The target is a glutaredoxin from Myxococcota, possibly a single domain of it: MKLALYKYDTCGYCARVLRTIRSMGLEDRIELRDVLRDPARREELFEARGRGTVPVLRIEDDAGAVRWMGESRDIVTWLETTFG

The starting antibody Fv, numbered sequentially along each chain: VH: QVQLQQSDAELVKPGASVKISCKASGYTFTDVALHWVKQKPEQGLEWIGYIQLSNGDTKYNEKFKGKATLTADKSSSTAYMQLNSLTSEDSAVYFCKMGMKAYWGQGTTLTVSS VL: DIVMTQSQKFMSTSLGNRVSVTCKASQNVLLWLAWFQQKPGQSPKTLIYSATNRNSGVPDRFTGSGSGTDFTLTINNVQSEDLAEYFCQQRFNVPLTFGGGTKLEIK

This is the structural model for those sequences.
Amino acid sequence: MKLALYKYDTCGYCARVLRTIRSMGLEDRIELRDVLRDPARREELFEARGRGTVPVLRIEDDAGAVRWMGESRDIVTWLETTFG
Amino acid sequence: QVQLQQSDAELVKPGASVKISCKASGYTFTDVALHWVKQKPEQGLEWIGYIQLSNGDTKYNEKFKGKATLTADKSSSTAYMQLNSLTSEDSAVYFCKMGMKAYWGQGTTLTVSS
Amino acid sequence: DIVMTQSQKFMSTSLGNRVSVTCKASQNVLLWLAWFQQKPGQSPKTLIYSATNRNSGVPDRFTGSGSGTDFTLTINNVQSEDLAEYFCQQRFNVPLTFGGGTKLEIK
């Protein structure tokens, strides 16, 4: 399972998710994709989801199927359920 | 190589409904959003909303809620926009487009006339 | 809603000149702005995304610049095929809003 978080440094909602990742020790399991430092990452979100709002967790299963999860609360809940 | 082919021009009476189609070809139907845009002469472009083709999730410009309904048929790689309770203000060219770099469809002209 | 303003509705120029089309956002949209070209009787075509990135197949004489609220599309060495209307669109927040357009005429 491959995980990537789309974010930027000054995003308040992203900060909640990043704090959860750190508190659960998941830094090595989740790739960070900064949409301001690399605008191509925002293009990926906009293409897939129709908008570039962050945070978004990209979840790729072992078969290569991709799920895009928005909303910081939902992402936090999912991380806690999946790894907690 | 990606093409968005829209349905033919429509001439309809006020109060009717119309359903405009947008078929994607030359592209594997994946988890992508398809946008709809209205263009009236002299008034420029308006974003109507998007639909994710794979799962049917939608987002509308508030101005078009109740006017437009976006749907998709994943098996045919076709998106649809239904416009209800048509008035002369709905006469426009309507475009579909994909993503930030995606191609635009050729446009569908809607004329609402008595 | 974020209002996108293109203060110049019409511009006229000669072949080989440089022109600049401006677009102002009513609030900070970071770099999430696109530029479109629409030739008479045709569908719009994406020229620039993310303020500065040329779309595939777009000549390098088209350049985008700016961030935040003030954006510019510059066309160097204007060619006859550049006769078109140019629109900006912010992609920061829904509803995704367009500027009113700038029609470029070539003498």

All structures and outcomes here are computed predictions, not measurements.

What happens with heavy Y50E/G99H and light W32S/S50G?

Result: a predicted loss against the start, with no reliable binding pose. Heavy Y50 in CDR-H2 had hydrogen-bonded to the target's R49 backbone and R51, while light W32 in CDR-L1 rested on its L36, P39 and R42. The other two positions hardly made contact. Removing two large aromatic rings may be costly, but no swap is tested alone.

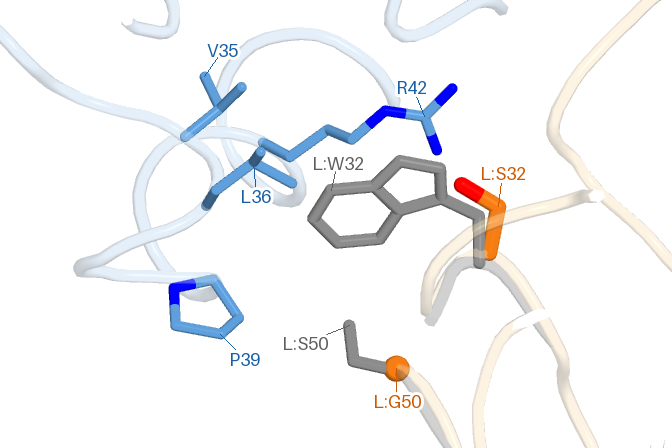
Light W32S/S50G is laid onto the earlier pose, with old side chains gray, new ones orange and target V35, L36, P39 and R42 blue. Dashes in these pictures mark polar contacts in a single prediction; a bond that most other predictions lack is treated as absent in the text.

How about heavy A33D with light W32Y/Y49T?

Result: the predicted loss is large, and the pose is uncertain. Heavy A33 in CDR-H1 had a backbone hydrogen bond to target E47, so aspartate may bring two negative charges together. The variant also alters the ring at light 32 and removes framework residue light Y49 from target E43.

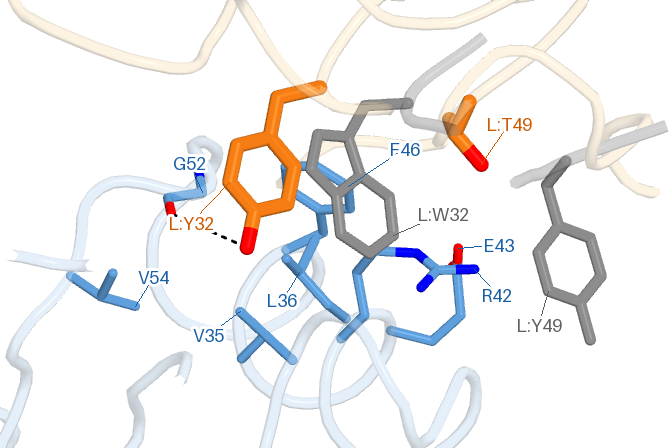
Light W32Y/Y49T is shown with target V35, L36, R42, E43 and F46.

What does heavy Y27H do alone?

Result: essentially no predicted change. This CDR-H1 tyrosine only grazed target E47, and histidine makes no lasting contact, suggesting that the position contributes little. The start remains the running best.

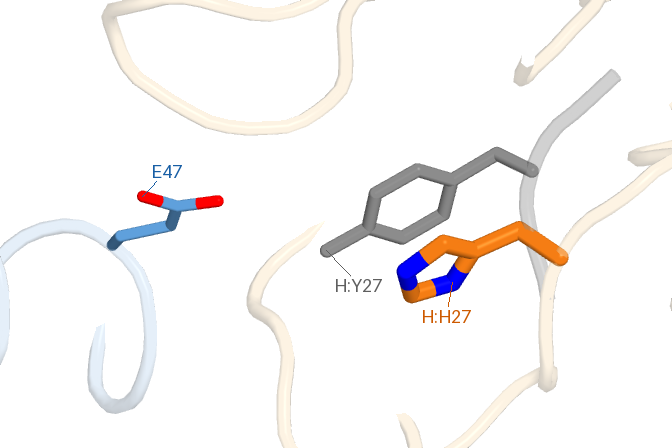
Heavy Y27H is shown with target E47.

And light R91N/L96I, both in CDR-L3?

Result: the prediction is about level. Both positions still lie against target F46, while light 91 trades a backbone hydrogen bond with target R42 for one with G52. Arginine appears dispensable here, but neither swap is kept.

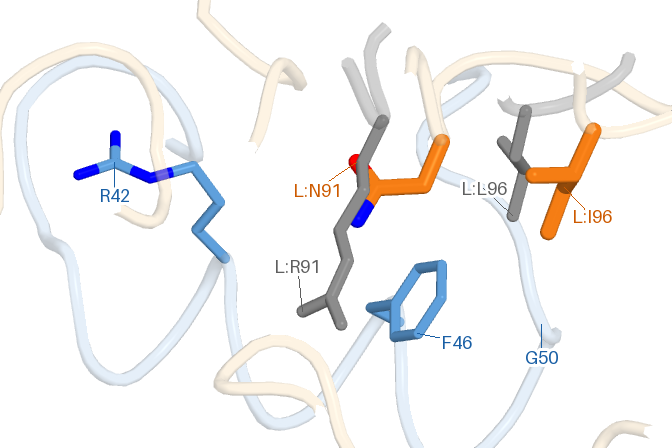
Light R91N/L96I is shown with target R42, F46 and G50.

What follows from heavy D31Y with light W32D/R91L?

Result: a large predicted loss, without a dependable pose. Heavy D31 in CDR-H1 had hydrogen-bonded to target W68, and light R91 had lain against target F46. Aspartate at light 32 also puts a charge where a ring covered the target's nonpolar L36 and P39. Any of these could matter.

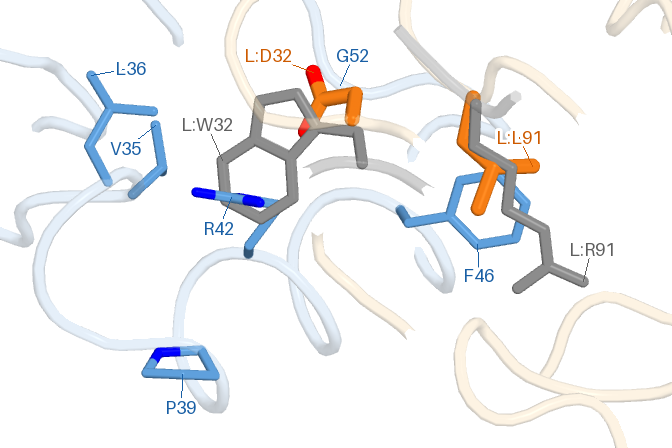
Light W32D/R91L is shown with target V35, L36, P39, R42 and F46.

Where does heavy V32K/A102G with light W32F/R91Y lead?

Result: to a predicted gain, and all four swaps enter the running best. In CDR-H1, heavy K32 forms a salt bridge with target E47, which valine only brushed. Light F32 sits against target V35, R42 and G52, and nearby light L30 now reaches target Y8 and L36. Light Y91 keeps the contact with target F46 and bonds backbone to backbone with G52, as asparagine did without benefit. Heavy 102 has no steady contact before or after. The charge pair and rearranged packing are plausible causes, though the credit cannot be divided.

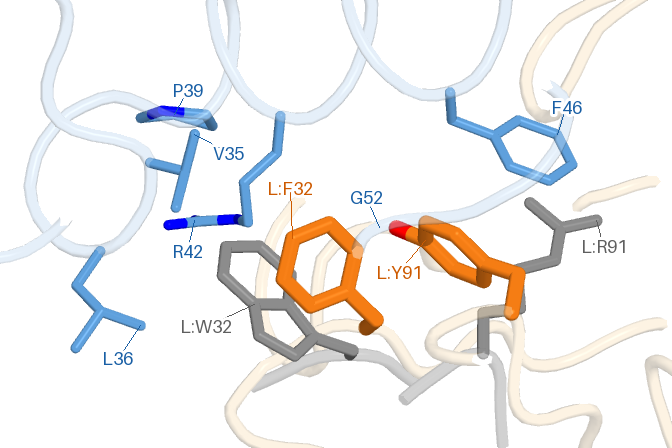
Light W32F/R91Y is shown with target V35, L36, P39, R42, F46 and G52.

What about heavy D31F with light S50T?

Result: a steep predicted loss, with no convincing pose. In the running best, heavy D31 hydrogen-bonds to target W68, and light S50 in CDR-L2 to target R42. Phenylalanine has no polar group for the first bond, and threonine's extra methyl might crowd the second.

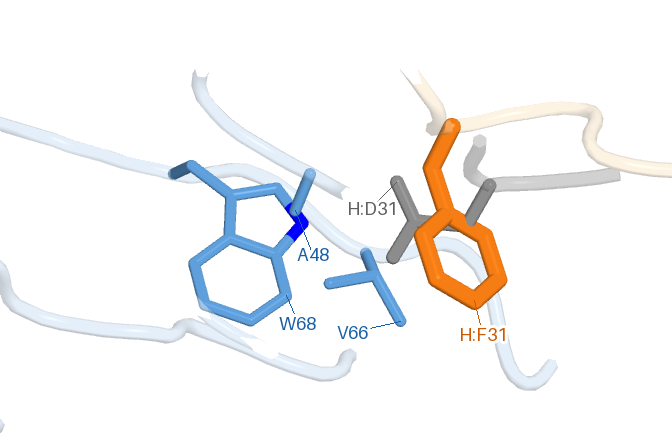
Heavy D31F is shown with target A48, V66 and W68.

How does light Y49L/V94D fare?

Result: it suffers a large predicted loss. Light L49 touches target E43, where the tyrosine no longer had a steady contact. In CDR-L3, however, light V94 lay against target R51, and aspartate loses that contact without forming a salt bridge. Light S50 also loses its bond to target R42. Opposite charges are evidently no guarantee of pairing.

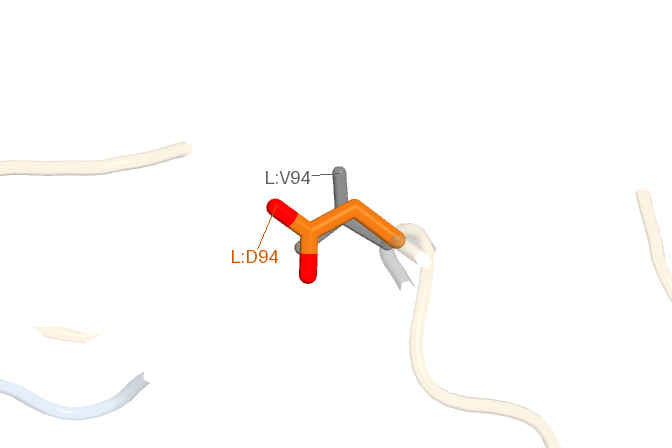
Light V94D is shown with the old binder laid onto the new pose and no target residue near enough to draw.

What does light S50E do by itself?

Result: the predicted loss is again large. Glutamate replaces serine's hydrogen bond to target R42 with a salt bridge, but it also lands close to target E43. Repulsion, or simply the longer side chain, may outweigh the new pairing.

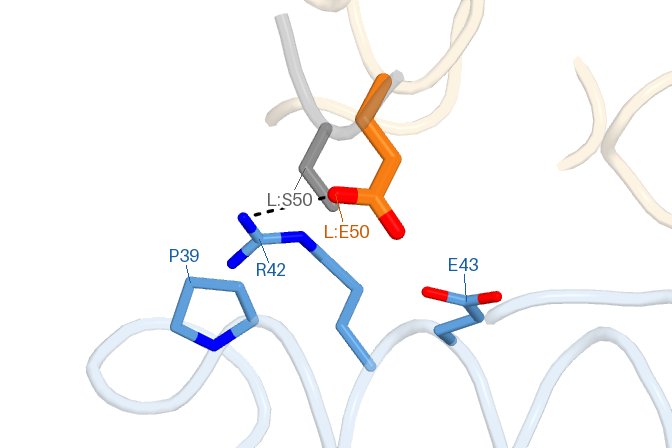
Light S50E is shown with target P39, R42 and E43.

What comes of light F32I/N93R?

Result: a heavy predicted loss, leaving the pose unresolved. Branched isoleucine may fit poorly where the flat ring met target V35, R42 and G52. Light N93 in CDR-L3 touched target T53, and arginine there could be repelled by the target's nearby R51.

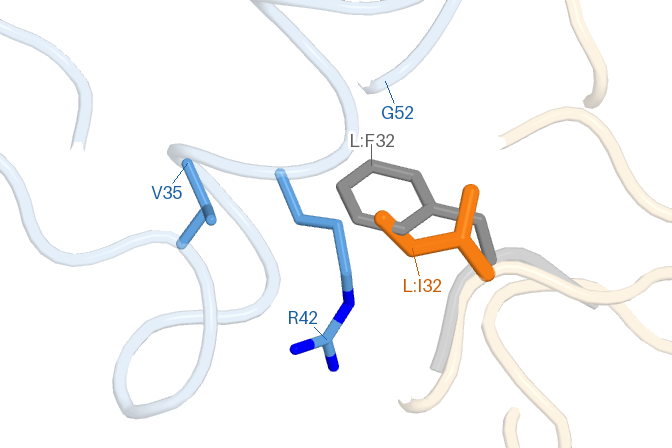
Light F32I is shown with target V35, R42 and G52.

And heavy K32S/Y50L with light S50Y/F92P?

Result: no trustworthy pose emerges, and the predicted loss is large. The swaps remove the side chains that bonded to the target's E47, R49 backbone and R42. In CDR-L3, light F92 had backbone hydrogen bonds with target G52 and T53, and proline lacks the amide hydrogen such pairing often needs. The individual costs are unknown.

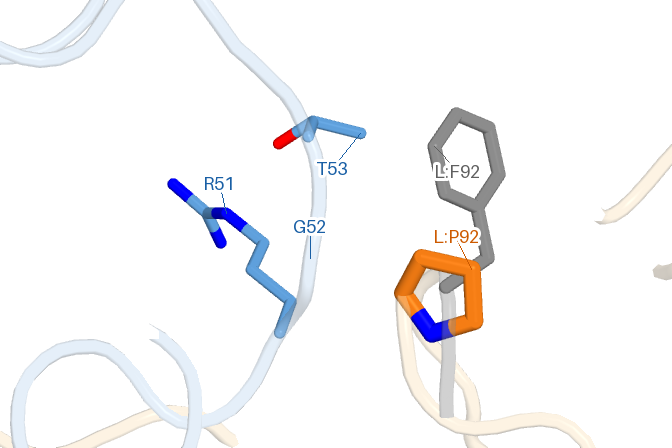
Light F92P is laid onto the earlier pose beside target R51, G52 and T53.

What happens with light L30Q/S50K?

Result: the variant shows a large predicted loss. In CDR-L1, leucine had nestled against target Y8 and L36, whereas polar glutamine merely skims L36. Light K50 touches target P39 instead of bonding to R42, and heavy K101 loses its salt bridge with target E43. Weaker nonpolar packing and a poor fit at light 50 may both contribute.

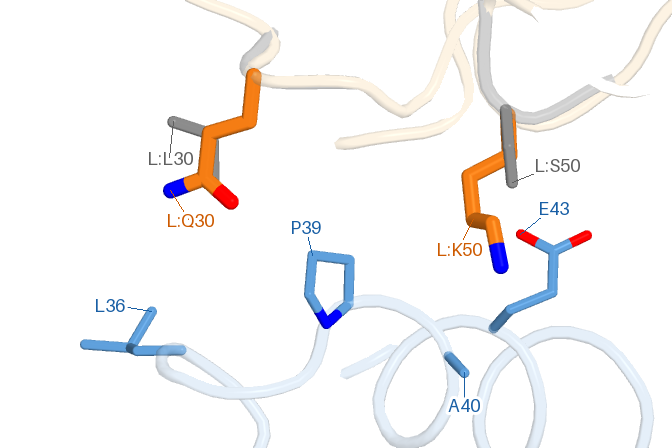
Light L30Q/S50K is shown with target L36, P39, A40 and E43, the old binder laid onto the new pose.

What does light F92L do alone?

Result: a predicted gain, carried into the running best. Leucine keeps the same packing and backbone hydrogen bonds with target G52 and T53. The contacts do not explain the improvement, but the aromatic ring is unnecessary here.

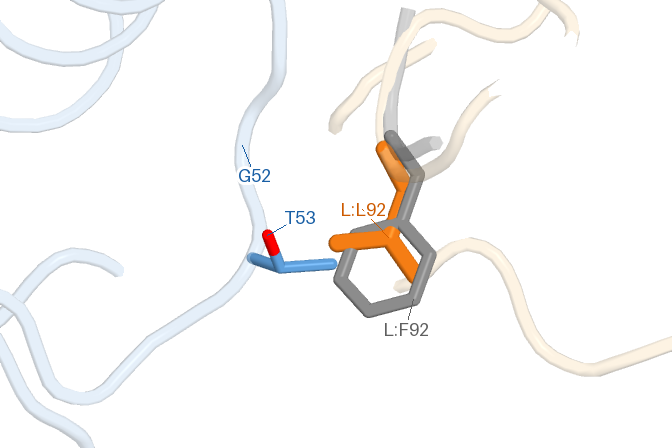
Light F92L is shown with target G52 and T53.

How about heavy Q52I with light N93D?

Result: this pair brings a predicted gain, and both swaps stay. Light D93 still touches target T53 and adds a salt bridge with R51. Heavy 52 in CDR-H2 only brushes target A48 and R49 either way. The salt bridge is the likelier cause, though it is not isolated.

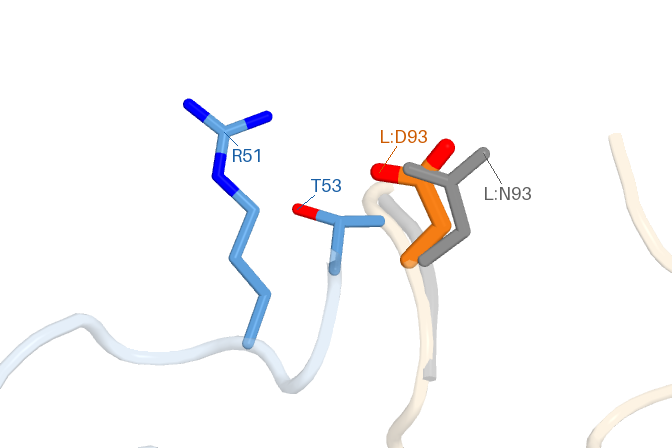
Light N93D is shown with target R51 and T53.

What follows from heavy S54G/M100A with light N53I?

Result: a predicted gain, with all three swaps retained. In CDR-L2, light I53 settles against target P39, which asparagine hardly reached, making a nonpolar match that may help. Heavy A100 in CDR-H3 touches target F46 as methionine did, and heavy 54 has no steady contact in either form.

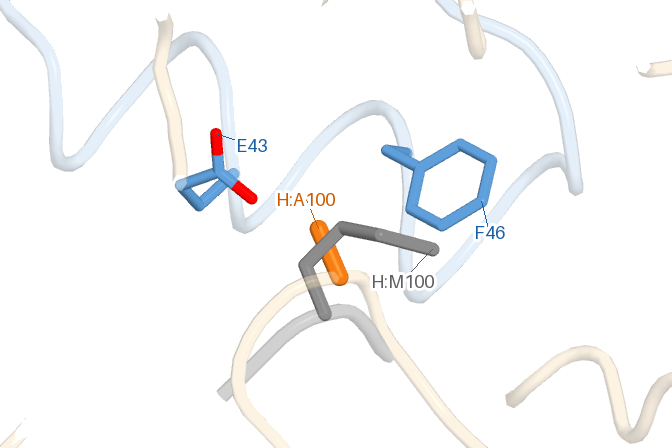
Heavy M100A is shown with target E43 and F46.

That last variant is the overall best, with a confidently modelled interface and a large predicted gain over the start: VH: QVQLQQSDAELVKPGASVKISCKASGYTFTDKALHWVKQKPEQGLEWIGYIILGNGDTKYNEKFKGKATLTADKSSSTAYMQLNSLTSEDSAVYFCKMGAKGYWGQGTTLTVSS VL: DIVMTQSQKFMSTSLGNRVSVTCKASQNVLLFLAWFQQKPGQSPKTLIYSATIRNSGVPDRFTGSGSGTDFTLTINNVQSEDLAEYFCQQYLDVPLTFGGGTKLEIK

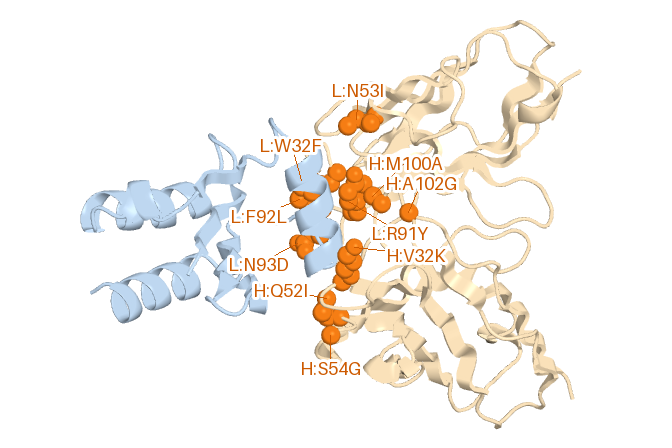
The final complex shows the target in pale blue, the binder in pale orange and the changed side chains as orange spheres.

What, then, does this target want? The predictions favor covering its helical F46 with heavy H35 and A100 and light Y91 and L96. They favor nonpolar side chains nearby: light L30 on target Y8 and L36, light F32 on target V35 and R42, light I53 on target P39, and light V94 along target R51. Backbone hydrogen bonds tie heavy A33 to target E47, and light Y91 and L92 to the target's G52 and T53 loop, while heavy Y50 bonds to the target's R49 backbone.

Charges appear to help when precisely placed, as with heavy K32 at target E47 and light D93 at target R51. Light 50 seems to need its small serine, which finally bonds to both target R42 and E43. Every replacement there occurred in a losing variant, and glutamate lost on its own. On the weaker evidence of combined swaps, the predictions also argue against aromatics at heavy 31, losing the ring at light 32 or heavy 50, proline at light 92, arginine at light 93, and polar replacements at light 30 or 94.